# Fitting an antibody to the charged surface of Cas2

How can an antibody grip a surface where positive and negative side chains lie close together? Polar groups give up water when buried, so they need well-placed partners, and a charge that suits one neighbor may repel the next. This is the problem posed by a largely helical site on the CRISPR-associated endoribonuclease Cas2 from Clostridia incertae sedis.

Target sequence: MLLVVTYDVNTADPGGAQRLRQVAKLCERYGARVQNSVFEVMVDAAQLTVLKSELQRTMDPEKDSIRFYRLGNHYQNKIDTLGRSAKVEAGQPLIL

Starting antibody Fv: VH: QVQLQESGPGLVAPSQSLSITCTVSGFSLTSYGINWVRQPPGKGLEWLGMIVLENIILYNSALKSRLSISKDNSKSQVFLKMNSLHTDDTARYYCARGTGRSLDYWGQGTTVTVSS VL: DIVLTQSPASLSASVGETVTITCRASGNLDDVLAWYQQKQGKSPQLLVYYADNLDDGVPSRFSGSGSGTQYSLKINSLQPDDFGSYYCQHADSGTVTFGGGTKLEIK

Predicted complex (target, then binder):
């Protein structure tokens, strides 16, 4: 199942850039960073539970927010893009 | 006003069980994890475990067989149980709120003495 | 498993001095390191998170630094209120680990 994970963080706040870097590392275990604070991850239900717990330990719930959008298994026609190509921060995991 | 407060038995006999309640206010247990930390008299800090989300519980591997952590979100309470107590378990027990891979608010701690 | 080694274990200093406490890790922490102050008879209090960010209300004479496996807490112009114990801490996916502590005493 493909999810889009979005992370709202102010990197000018104390610790914000470090929190974003750690959130990116966690999401990149299961997918790719497609924009600065947007990730596409492929997970099952158990992996999603683990990912959510790791994200909660990393974020600041009073300053940050995370959204999970479930696109399911038939997701290729649910994503349209404009502009420059998606940004990949680390070695490219295969997005299936 | 974020606050955490531990409540425990004070004195417990060896081989029995310890139960401590952490009562929190000023934040939701659905938004933050709670960690348990102990400190033997005159010694350093030892992490015991944490509870995050509804059912994700992590334990110090050396103590895992004796520990149980649970919570009740509606009562704003987190519970620590430790079985098969030894005199070495004498310590001040803290609960602390987790954020940013750190522990930003601590309770005042409750002292537990394991003695006959 | 990550091991944190603090040095020195104890330190005597005078008001107005500058001191540095170190925390060395057995593996890369990727800046996930916190510092705590514990005054005698009190609970620990967070000073620094993510290696170099001061927690709200912490005086600017405290500073954290370091990267990788080696981190430091520096206290400029020691005040009487700064005496106590200091701990470093790391958290990974499975555990939270504390350093052994550094006791800072008045000379």
């Amino acid at each position: 199942m493909l999810l889009v994970v979005t992370y709202d963080v102010n990197t000018a706040d104390p610790g914000g850039a470090q929190r974003l870097r750690q959130v990116a590392k966690l999401c990149e275990r299961y997918g790719a960073r497609v924009q600065n604070s947007v990730f596409e991850v492929m997970v099952d239900a158990a992996q999603l539970t683990v990912l959510k717990s790791e994200l909660q330990r990393t974020m600041d719930p009073e300053k940050d927010s995370i959204r999970f959008y479930r696109l399911g298994n038939h997701y290729q026609n649910k994503i349209d893009t404009l502009g420059r190509s998606a940004k990949v921060e680390a070695g490219q995991p295969l997005i299936l | 006003q974020v606050q955490l407060q531990e409540s425990g038995p004070g004195l417990v006999a060896p081989s029995q069980s310890l139960s401590i309640t952490c009562t929190v206010s000023g934040f939701s247990l659905t938004s933050y994890g709670i960690n348990w930390v102990r400190q033997p008299p005159g010694k350093g800090l030892e992490w015991l475990g944490m509870i995050v989300l509804e059912n994700i519980i992590l334990y110090n591997s050396a103590l895992k067989s004796r520990l149980s952590i649970s919570k009740d979100n509606s009562k704003s309470q987190v519970f620590l149980k430790m079985n098969s107590l030894h005199t070495d378990d004498t310590a001040r027990y803290y609960c602390a709120r987790g954020t940013g891979r750190s522990l930003d608010y601590w309770g005042q701690g409750t002292t537990v003495t394991v003695s006959s | 498993d990550i091991v944190l080694t603090q040095s020195p274990a104890s330190l005597s200093a005078s008001v107005g001095e500058t001191v540095t406490i170190t925390c060395r890790a057995s593996g890369n922490l990727d800046d996930v390191l916190a510092w705590y102050q514990q005054k005698q008879g009190k609970s620990p209090q967070l000073l620094v998170y993510y290696a170099d960010n001061l927690d709200d209300g912490v005086p600017s004479r405290f500073s954290g630094s370091g990267s990788g496996t080696q981190y430091s807490l520096k206290i400029n112009s020691l005040q009487p209120d700064d005496f106590g114990s200091y701990y470093c801490q790391h958290a990974d996916s499975g555990t939270v680990t504390f350093g052994g502590g550094t006791k800072l005493e008045i000379k």

All structures and binding effects here are computed estimates that await experimental testing. Residues are numbered sequentially along each chain, not by an antibody scheme. Each mutant is built from, and compared with, the parent, meaning the best design so far.

## 1. Heavy-chain V52S, light-chain N53Q

Heavy-chain Val52 rests against target Ser53 and Arg57, while light-chain Asn53 hydrogen-bonds to the backbone of target Gly15. What happens when the first turns polar and the second grows longer?

Prediction: The pair is expected to help, and this mutant becomes the parent. Heavy-chain Ser52 hydrogen-bonds to target Ser53. Light-chain Gln53 keeps the Gly15 bond and also reaches target Gln18 and Arg19. Better polar pairing at either position could explain the gain.

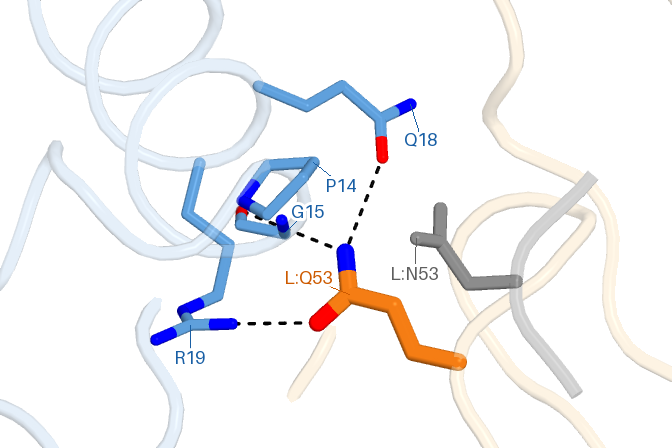
Light-chain N53Q near target Gly15, Gln18 and Arg19, with the old side chain gray, the new one orange and target residues blue. Each close-up shows one of several predicted models, with close polar atoms joined by dashes; the text counts only contacts that most of the models share.

## 2. Heavy-chain Y32L and T99W

Tyr32 and Thr99 both lie against target Pro61. Can the aromatic ring move from one position to the other?

Prediction: The effect is negative, and the parent stays. Trp99 covers target Asp60 and Pro61, but Leu32 now touches target Gln56 instead. Tryptophan may be a poor substitute for tyrosine's flat ring against the proline.

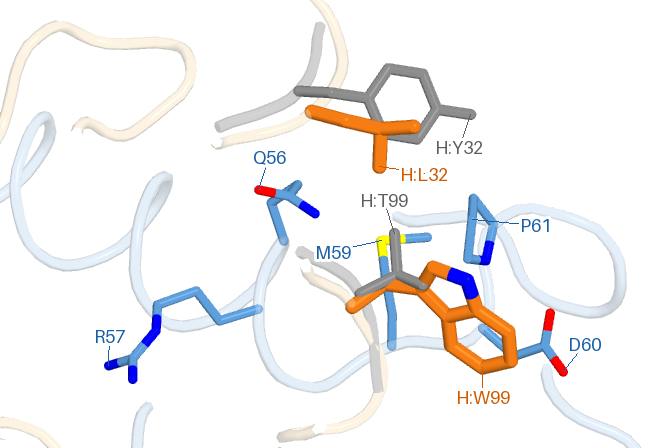
Heavy-chain T99W and Y32L beside target Gln56, Asp60 and Pro61.

## 3. Heavy-chain S52N, light-chain Y50K

Heavy-chain Ser52 bonds to target Ser53. Light-chain Tyr50 lies across target Gln18, Arg19 and Gln22 and hydrogen-bonds to the Thr58 backbone. How do an amide and a positive charge fare here?

Prediction: This mutant is far less likely to bind, by the model, and is dropped. No reliable complex emerges, so its contacts cannot be read. Trading a broad ring for lysine near target Arg19 is one plausible cause.

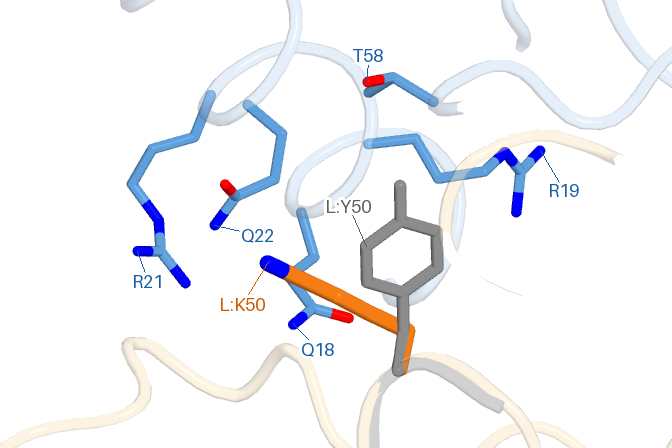
Light-chain Y50K, overlaid on the parent's pose, near target Gln18, Arg19 and Gln22.

## 4. Heavy-chain G98D and G100T

These glycines bond through their backbones, Gly98 to target Gln56 and Gly100 to target Arg57 and Met59. What does adding side chains do?

Prediction: The effect is positive, and both replacements carry forward. The backbone bonds survive, Asp98 forms a salt bridge with target Arg57, and Thr100 nestles against target Asp60. Heavy-chain Arg97 also pairs with target Glu62. The loop seems to gain side-chain contacts without sacrificing its backbone fit.

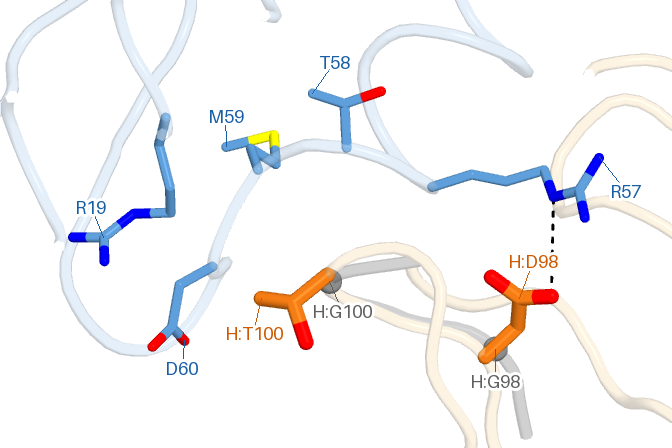
Heavy-chain G100T and G98D alongside target Arg57, Met59 and Asp60.

## 5. Heavy-chain S31G and N55D

Ser31 only grazes target Gln56, and Asn55 has no lasting contact. Does trimming one and charging the other matter?

Prediction: The replacements are predicted to be neutral and are not kept. Gly31 still only grazes the target and Asp55 finds no partner, so both positions appear peripheral.

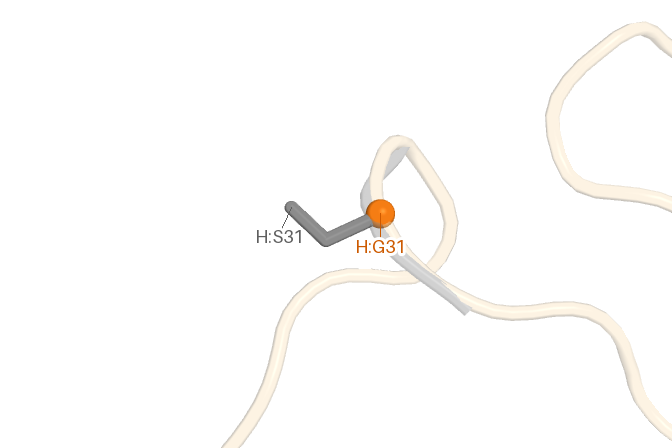
Heavy-chain S31G, with no target residue near enough to draw.

## 6. Heavy-chain S52R, light-chain A91S

Heavy-chain Ser52 bonds to target Ser53, and light-chain Ala91 brushes target Arg57. What follows when both gain hydrogen-bonding capacity?

Prediction: Together they are expected to hurt, so the parent remains. Light-chain Ser91 bonds to Arg57, and heavy-chain Arg52 keeps the Ser53 bond but brings its own positive charge against Arg57. Repulsion may outweigh the added bond.

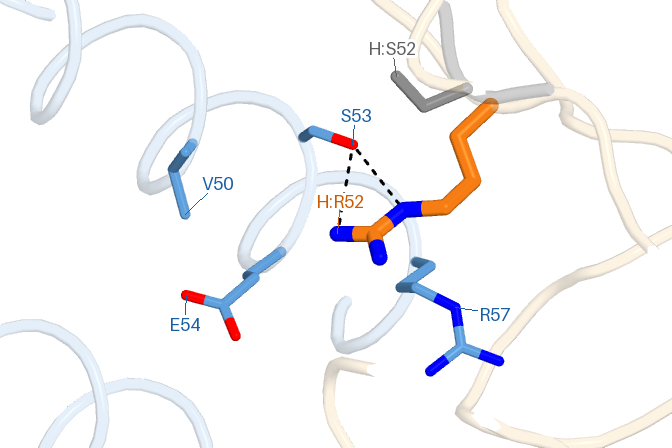
Heavy-chain S52R among target Ser53, Glu54 and Arg57.

## 7. Heavy-chain S31A, light-chain Y49F and A91M

All three touch the target lightly: heavy-chain Ser31 at Gln56, light-chain Tyr49 at Arg19, Asp60 and Lys63, and light-chain Ala91 at Arg57. What does making them more hydrophobic do?

Prediction: Binding is expected to stay about the same, and the parent is retained. Light-chain Met91 leans on Arg57, while the other two remain marginal. The salt bridge from heavy-chain Arg97 to target Glu62 disappears, so gains and losses may cancel.

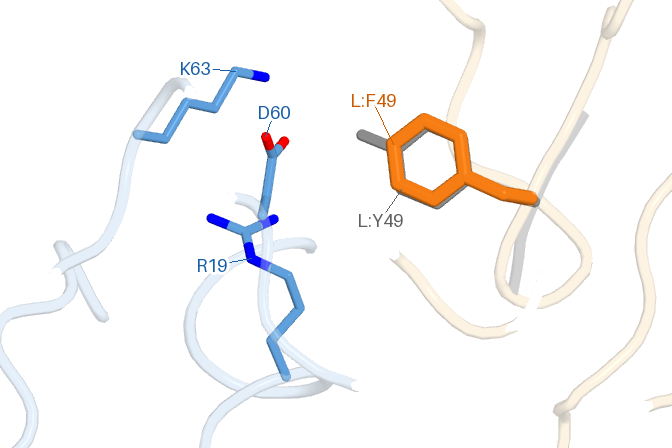
Light-chain Y49F near target Arg19, Asp60 and Lys63.

## 8. Heavy-chain G33R, light-chain S93G

Heavy-chain Gly33 makes a backbone hydrogen bond to target Gln56, and light-chain Ser93 skims target Glu54 and Arg57. What if one grows and the other shrinks?

Prediction: The change is predicted to be strongly deleterious and is discarded. Heavy-chain Arg33 forms a salt bridge with Glu54 but presses against positively charged Arg57, and heavy-chain Met50, Ser52 and Leu53 lose contacts. Crowding and repulsion probably outweigh the new bridge.

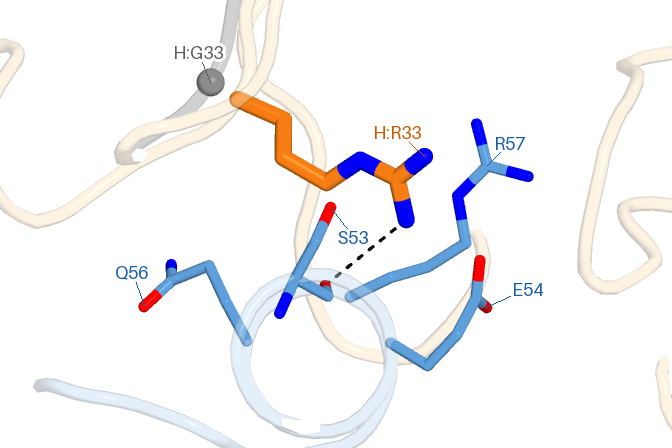
Heavy-chain G33R facing target Ser53, Glu54, Gln56 and Arg57.

## 9. Heavy-chain T100D, light-chain D31S

Heavy-chain Thr100 sits against target Asp60, and light-chain Asp31 forms a salt bridge with target Arg21. Can a negative charge be relocated this way?

Prediction: The effect is strongly negative, and the parent stands. Heavy-chain Asp100 keeps its backbone bonds but sets acid beside acid, while light-chain Ser31 hardly reaches Arg21. Both the new repulsion and the lost attraction are likely costs.

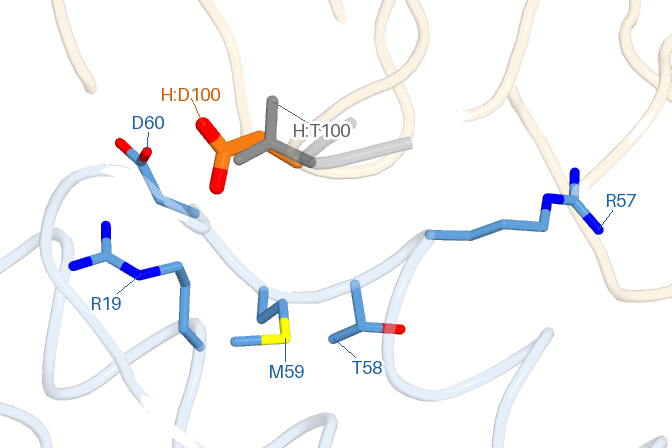
Heavy-chain T100D next to target Arg57, Met59 and Asp60.

## 10. Heavy-chain S31G, light-chain L29V and Q53T

Heavy-chain Ser31 grazes target Gln56, light-chain Leu29 has no stable contact, and light-chain Gln53 touches target Gly15 and bonds to its backbone. What comes of shortening all three?

Prediction: The set is predicted to be beneficial and becomes the parent. Light-chain Thr53 still touches Gly15 but loses the bond, and the other two add no contact. Elsewhere, light-chain Asp31 and Tyr49 gain hydrogen bonds to target Gln18 and Arg19, respectively. The light chain may settle better, though the replaced residues' own contacts do not explain the gain.

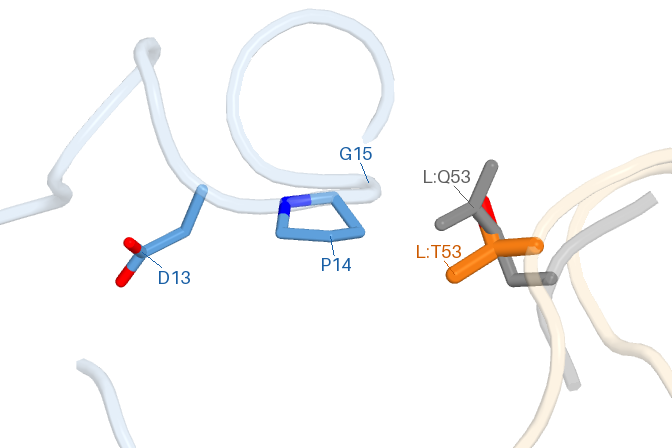
Light-chain Q53T by target Asp13, Pro14 and Gly15.

## 11. Heavy-chain Y32D, light-chain Y50W

Heavy-chain Tyr32 covers target Pro61. Light-chain Tyr50 spans target Gln18, Arg19 and Gln22 and bonds to the Thr58 backbone. Can an acid and a larger ring take over?

Prediction: They are expected to hurt badly and are not adopted. Heavy-chain Asp32 leaves Pro61, and light-chain Trp50 keeps the packing but loses the hydrogen bond. Tyrosine's ring may matter at the first position, and its hydroxyl as well at the second.

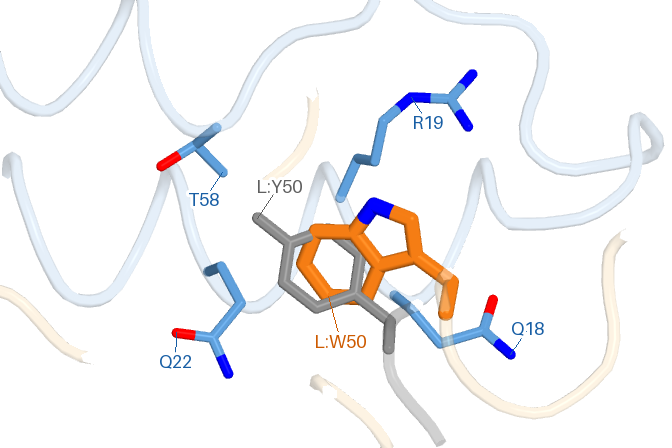
Light-chain Y50W against target Gln18, Arg19, Gln22 and Thr58.

## 12. Heavy-chain Y32N, L53R and T100S

Tyr32 contacts target Pro61, Leu53 contacts target Ser53 and Gln56, and Thr100 contacts target Asp60. How does a more polar trio compare?

Prediction: Binding becomes much less likely, by the model, so the parent is kept. Arg53 hydrogen-bonds to Gln56 and Ser100 to the target Met59 backbone, but packing on Pro61, Ser53 and Asp60 fades. Water-exposed hydrogen bonds may not repay that lost fit.

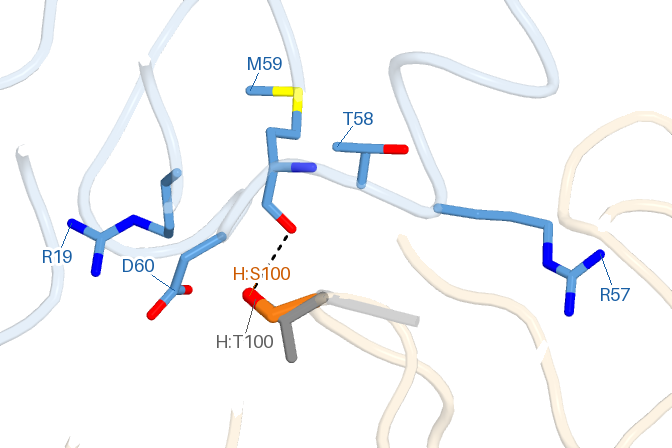
Heavy-chain T100S near target Arg57, Met59 and Asp60.

## 13. Heavy-chain R97K and T100Q, light-chain S93K

Heavy-chain Arg97 pairs with target Glu62, heavy-chain Thr100 makes backbone bonds to target Arg57 and Met59, and light-chain Ser93 skims target Glu54 and Arg57. What do flexible lysines and a glutamine bring?

Prediction: The effect is negative, and nothing carries forward. Light-chain Lys93 touches Glu54 without a salt bridge, and heavy-chain Lys97 loses contact. Heavy-chain Gln100 touches more of the target but gives up the Met59 backbone bond, suggesting a disturbed loop fit.

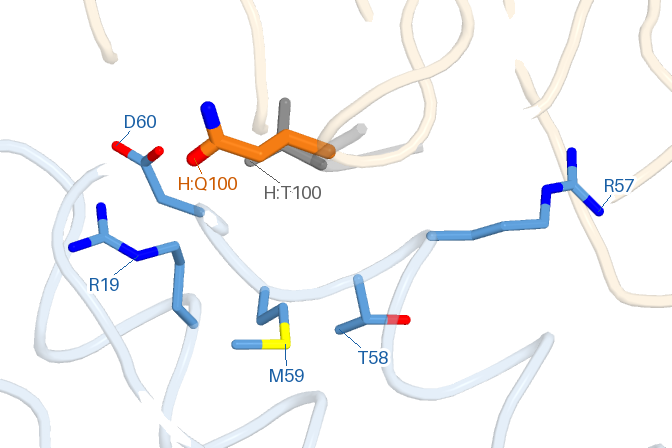
Heavy-chain T100Q among target Arg19, Arg57, Met59 and Asp60.

## 14. Heavy-chain E54D, D98G and T99S

Glu54 rests on target Thr49 and Lys52, Asp98 pairs with target Arg57, and Thr99 bonds to the target Met59 backbone. Do smaller residues suffice?

Prediction: This mutant is predicted to be highly deleterious and is set aside. Asp54 and Ser99 barely reach the target, and Gly98 loses contact. The missing Arg57 salt bridge probably contributes, though all three positions lose something.

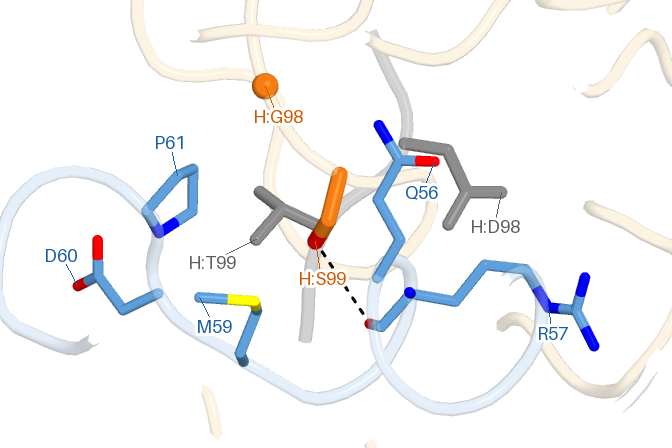
Heavy-chain T99S and D98G near target Gln56, Arg57 and Met59.

## 15. Heavy-chain R97K and R101K, light-chain Y49W

Heavy-chain Arg97 pairs with target Glu62. Heavy-chain Arg101 pairs with target Glu54 and hydrogen-bonds to the Glu54 and Arg57 backbones and to Thr58. Light-chain Tyr49 bonds to target Arg19. What happens when charge and aromaticity are conserved but shape changes?

Prediction: The effect is strongly negative, and the parent is unchanged. The antibody shifts position, heavy-chain Lys97 makes no lasting contact, and heavy-chain Lys101 keeps only the Arg57 backbone bond. Light-chain Trp49 touches target Gly15 instead of Arg19. Lysine likely cannot reproduce the network of arginine's broad guanidinium group.

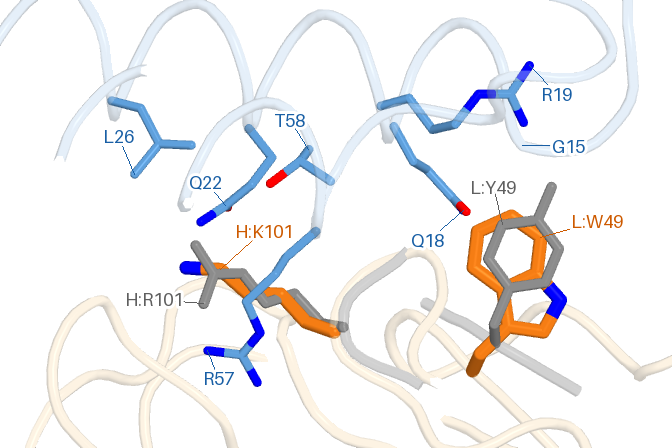
Heavy-chain R101K and light-chain Y49W with target Gly15, Arg19, Arg57 and Thr58.

## 16. Light-chain Y50T and V96D

Tyr50 spans target Gln18, Arg19 and Gln22 and bonds to the Thr58 backbone, while Val96 brushes target Arg57. How does a smaller hydroxyl residue combine with a new acid?

Prediction: The combination is expected to hurt and is not kept. Asp96 forms a salt bridge with Arg57, but Thr50 touches only Gln18. The bridge apparently fails to compensate for the missing ring.

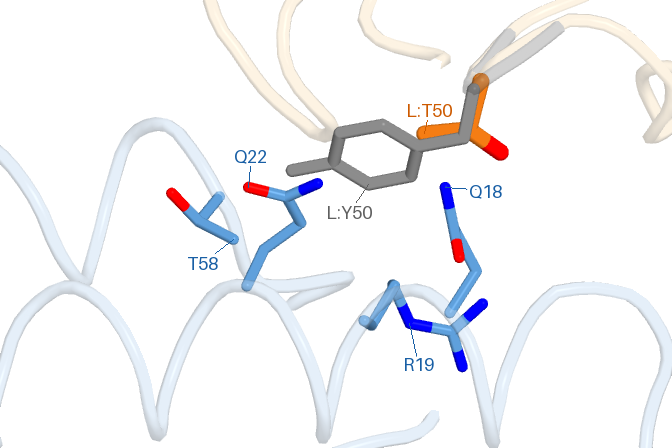
Light-chain Y50T facing target Gln18, Arg19, Gln22 and Thr58.

## What this target wants from a binder

The best design is mutant 10, which is far more likely to bind than the start, by the model. It carries heavy-chain S31G, V52S, G98D and G100T, with light-chain L29V and N53T.

Final sequence: VH: QVQLQESGPGLVAPSQSLSITCTVSGFSLTGYGINWVRQPPGKGLEWLGMISLENIILYNSALKSRLSISKDNSKSQVFLKMNSLHTDDTARYYCARDTTRSLDYWGQGTTVTVSS VL: DIVLTQSPASLSASVGETVTITCRASGNVDDVLAWYQQKQGKSPQLLVYYADTLDDGVPSRFSGSGSGTQYSLKINSLQPDDFGSYYCQHADSGTVTFGGGTKLEIK

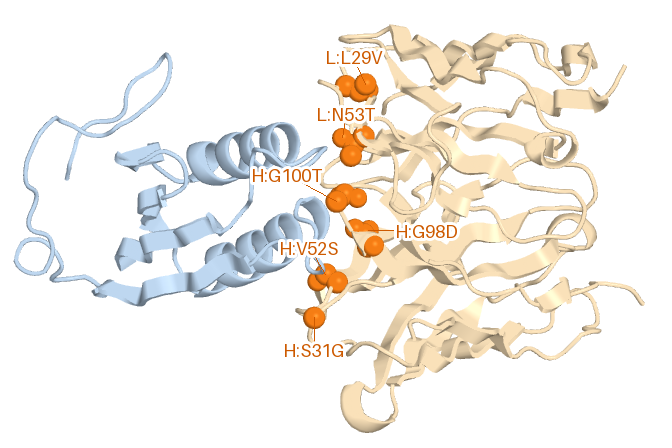
The final complex, with the target pale blue, the antibody pale orange and side chains that differ from the start as orange spheres.

Because replacements came in groups, each position's role remains an inference. The predictions favor a third heavy-chain loop that hydrogen-bonds along the target backbone from Gln56 to Met59. Within it, Asp98 meets target Arg57, Arg101 meets Glu54, Arg97 reaches Glu62, and compact, uncharged Thr100 fits beside Asp60. Nearby, they favor small residues at heavy-chain positions 33 and 52, and heavy-chain Tyr32 over target Pro61.

On the light chain, they favor Tyr50 across target Gln18, Arg19 and Gln22, with Asp30 and Asp31 facing the basic patch of target Arg21 and Lys25. They disfavor adding positive charge beside target Arg57 or negative charge beside Asp60, swapping the interface arginines for lysine, and giving up heavy-chain Tyr32 or light-chain Tyr50, even when a new polar contact appears elsewhere.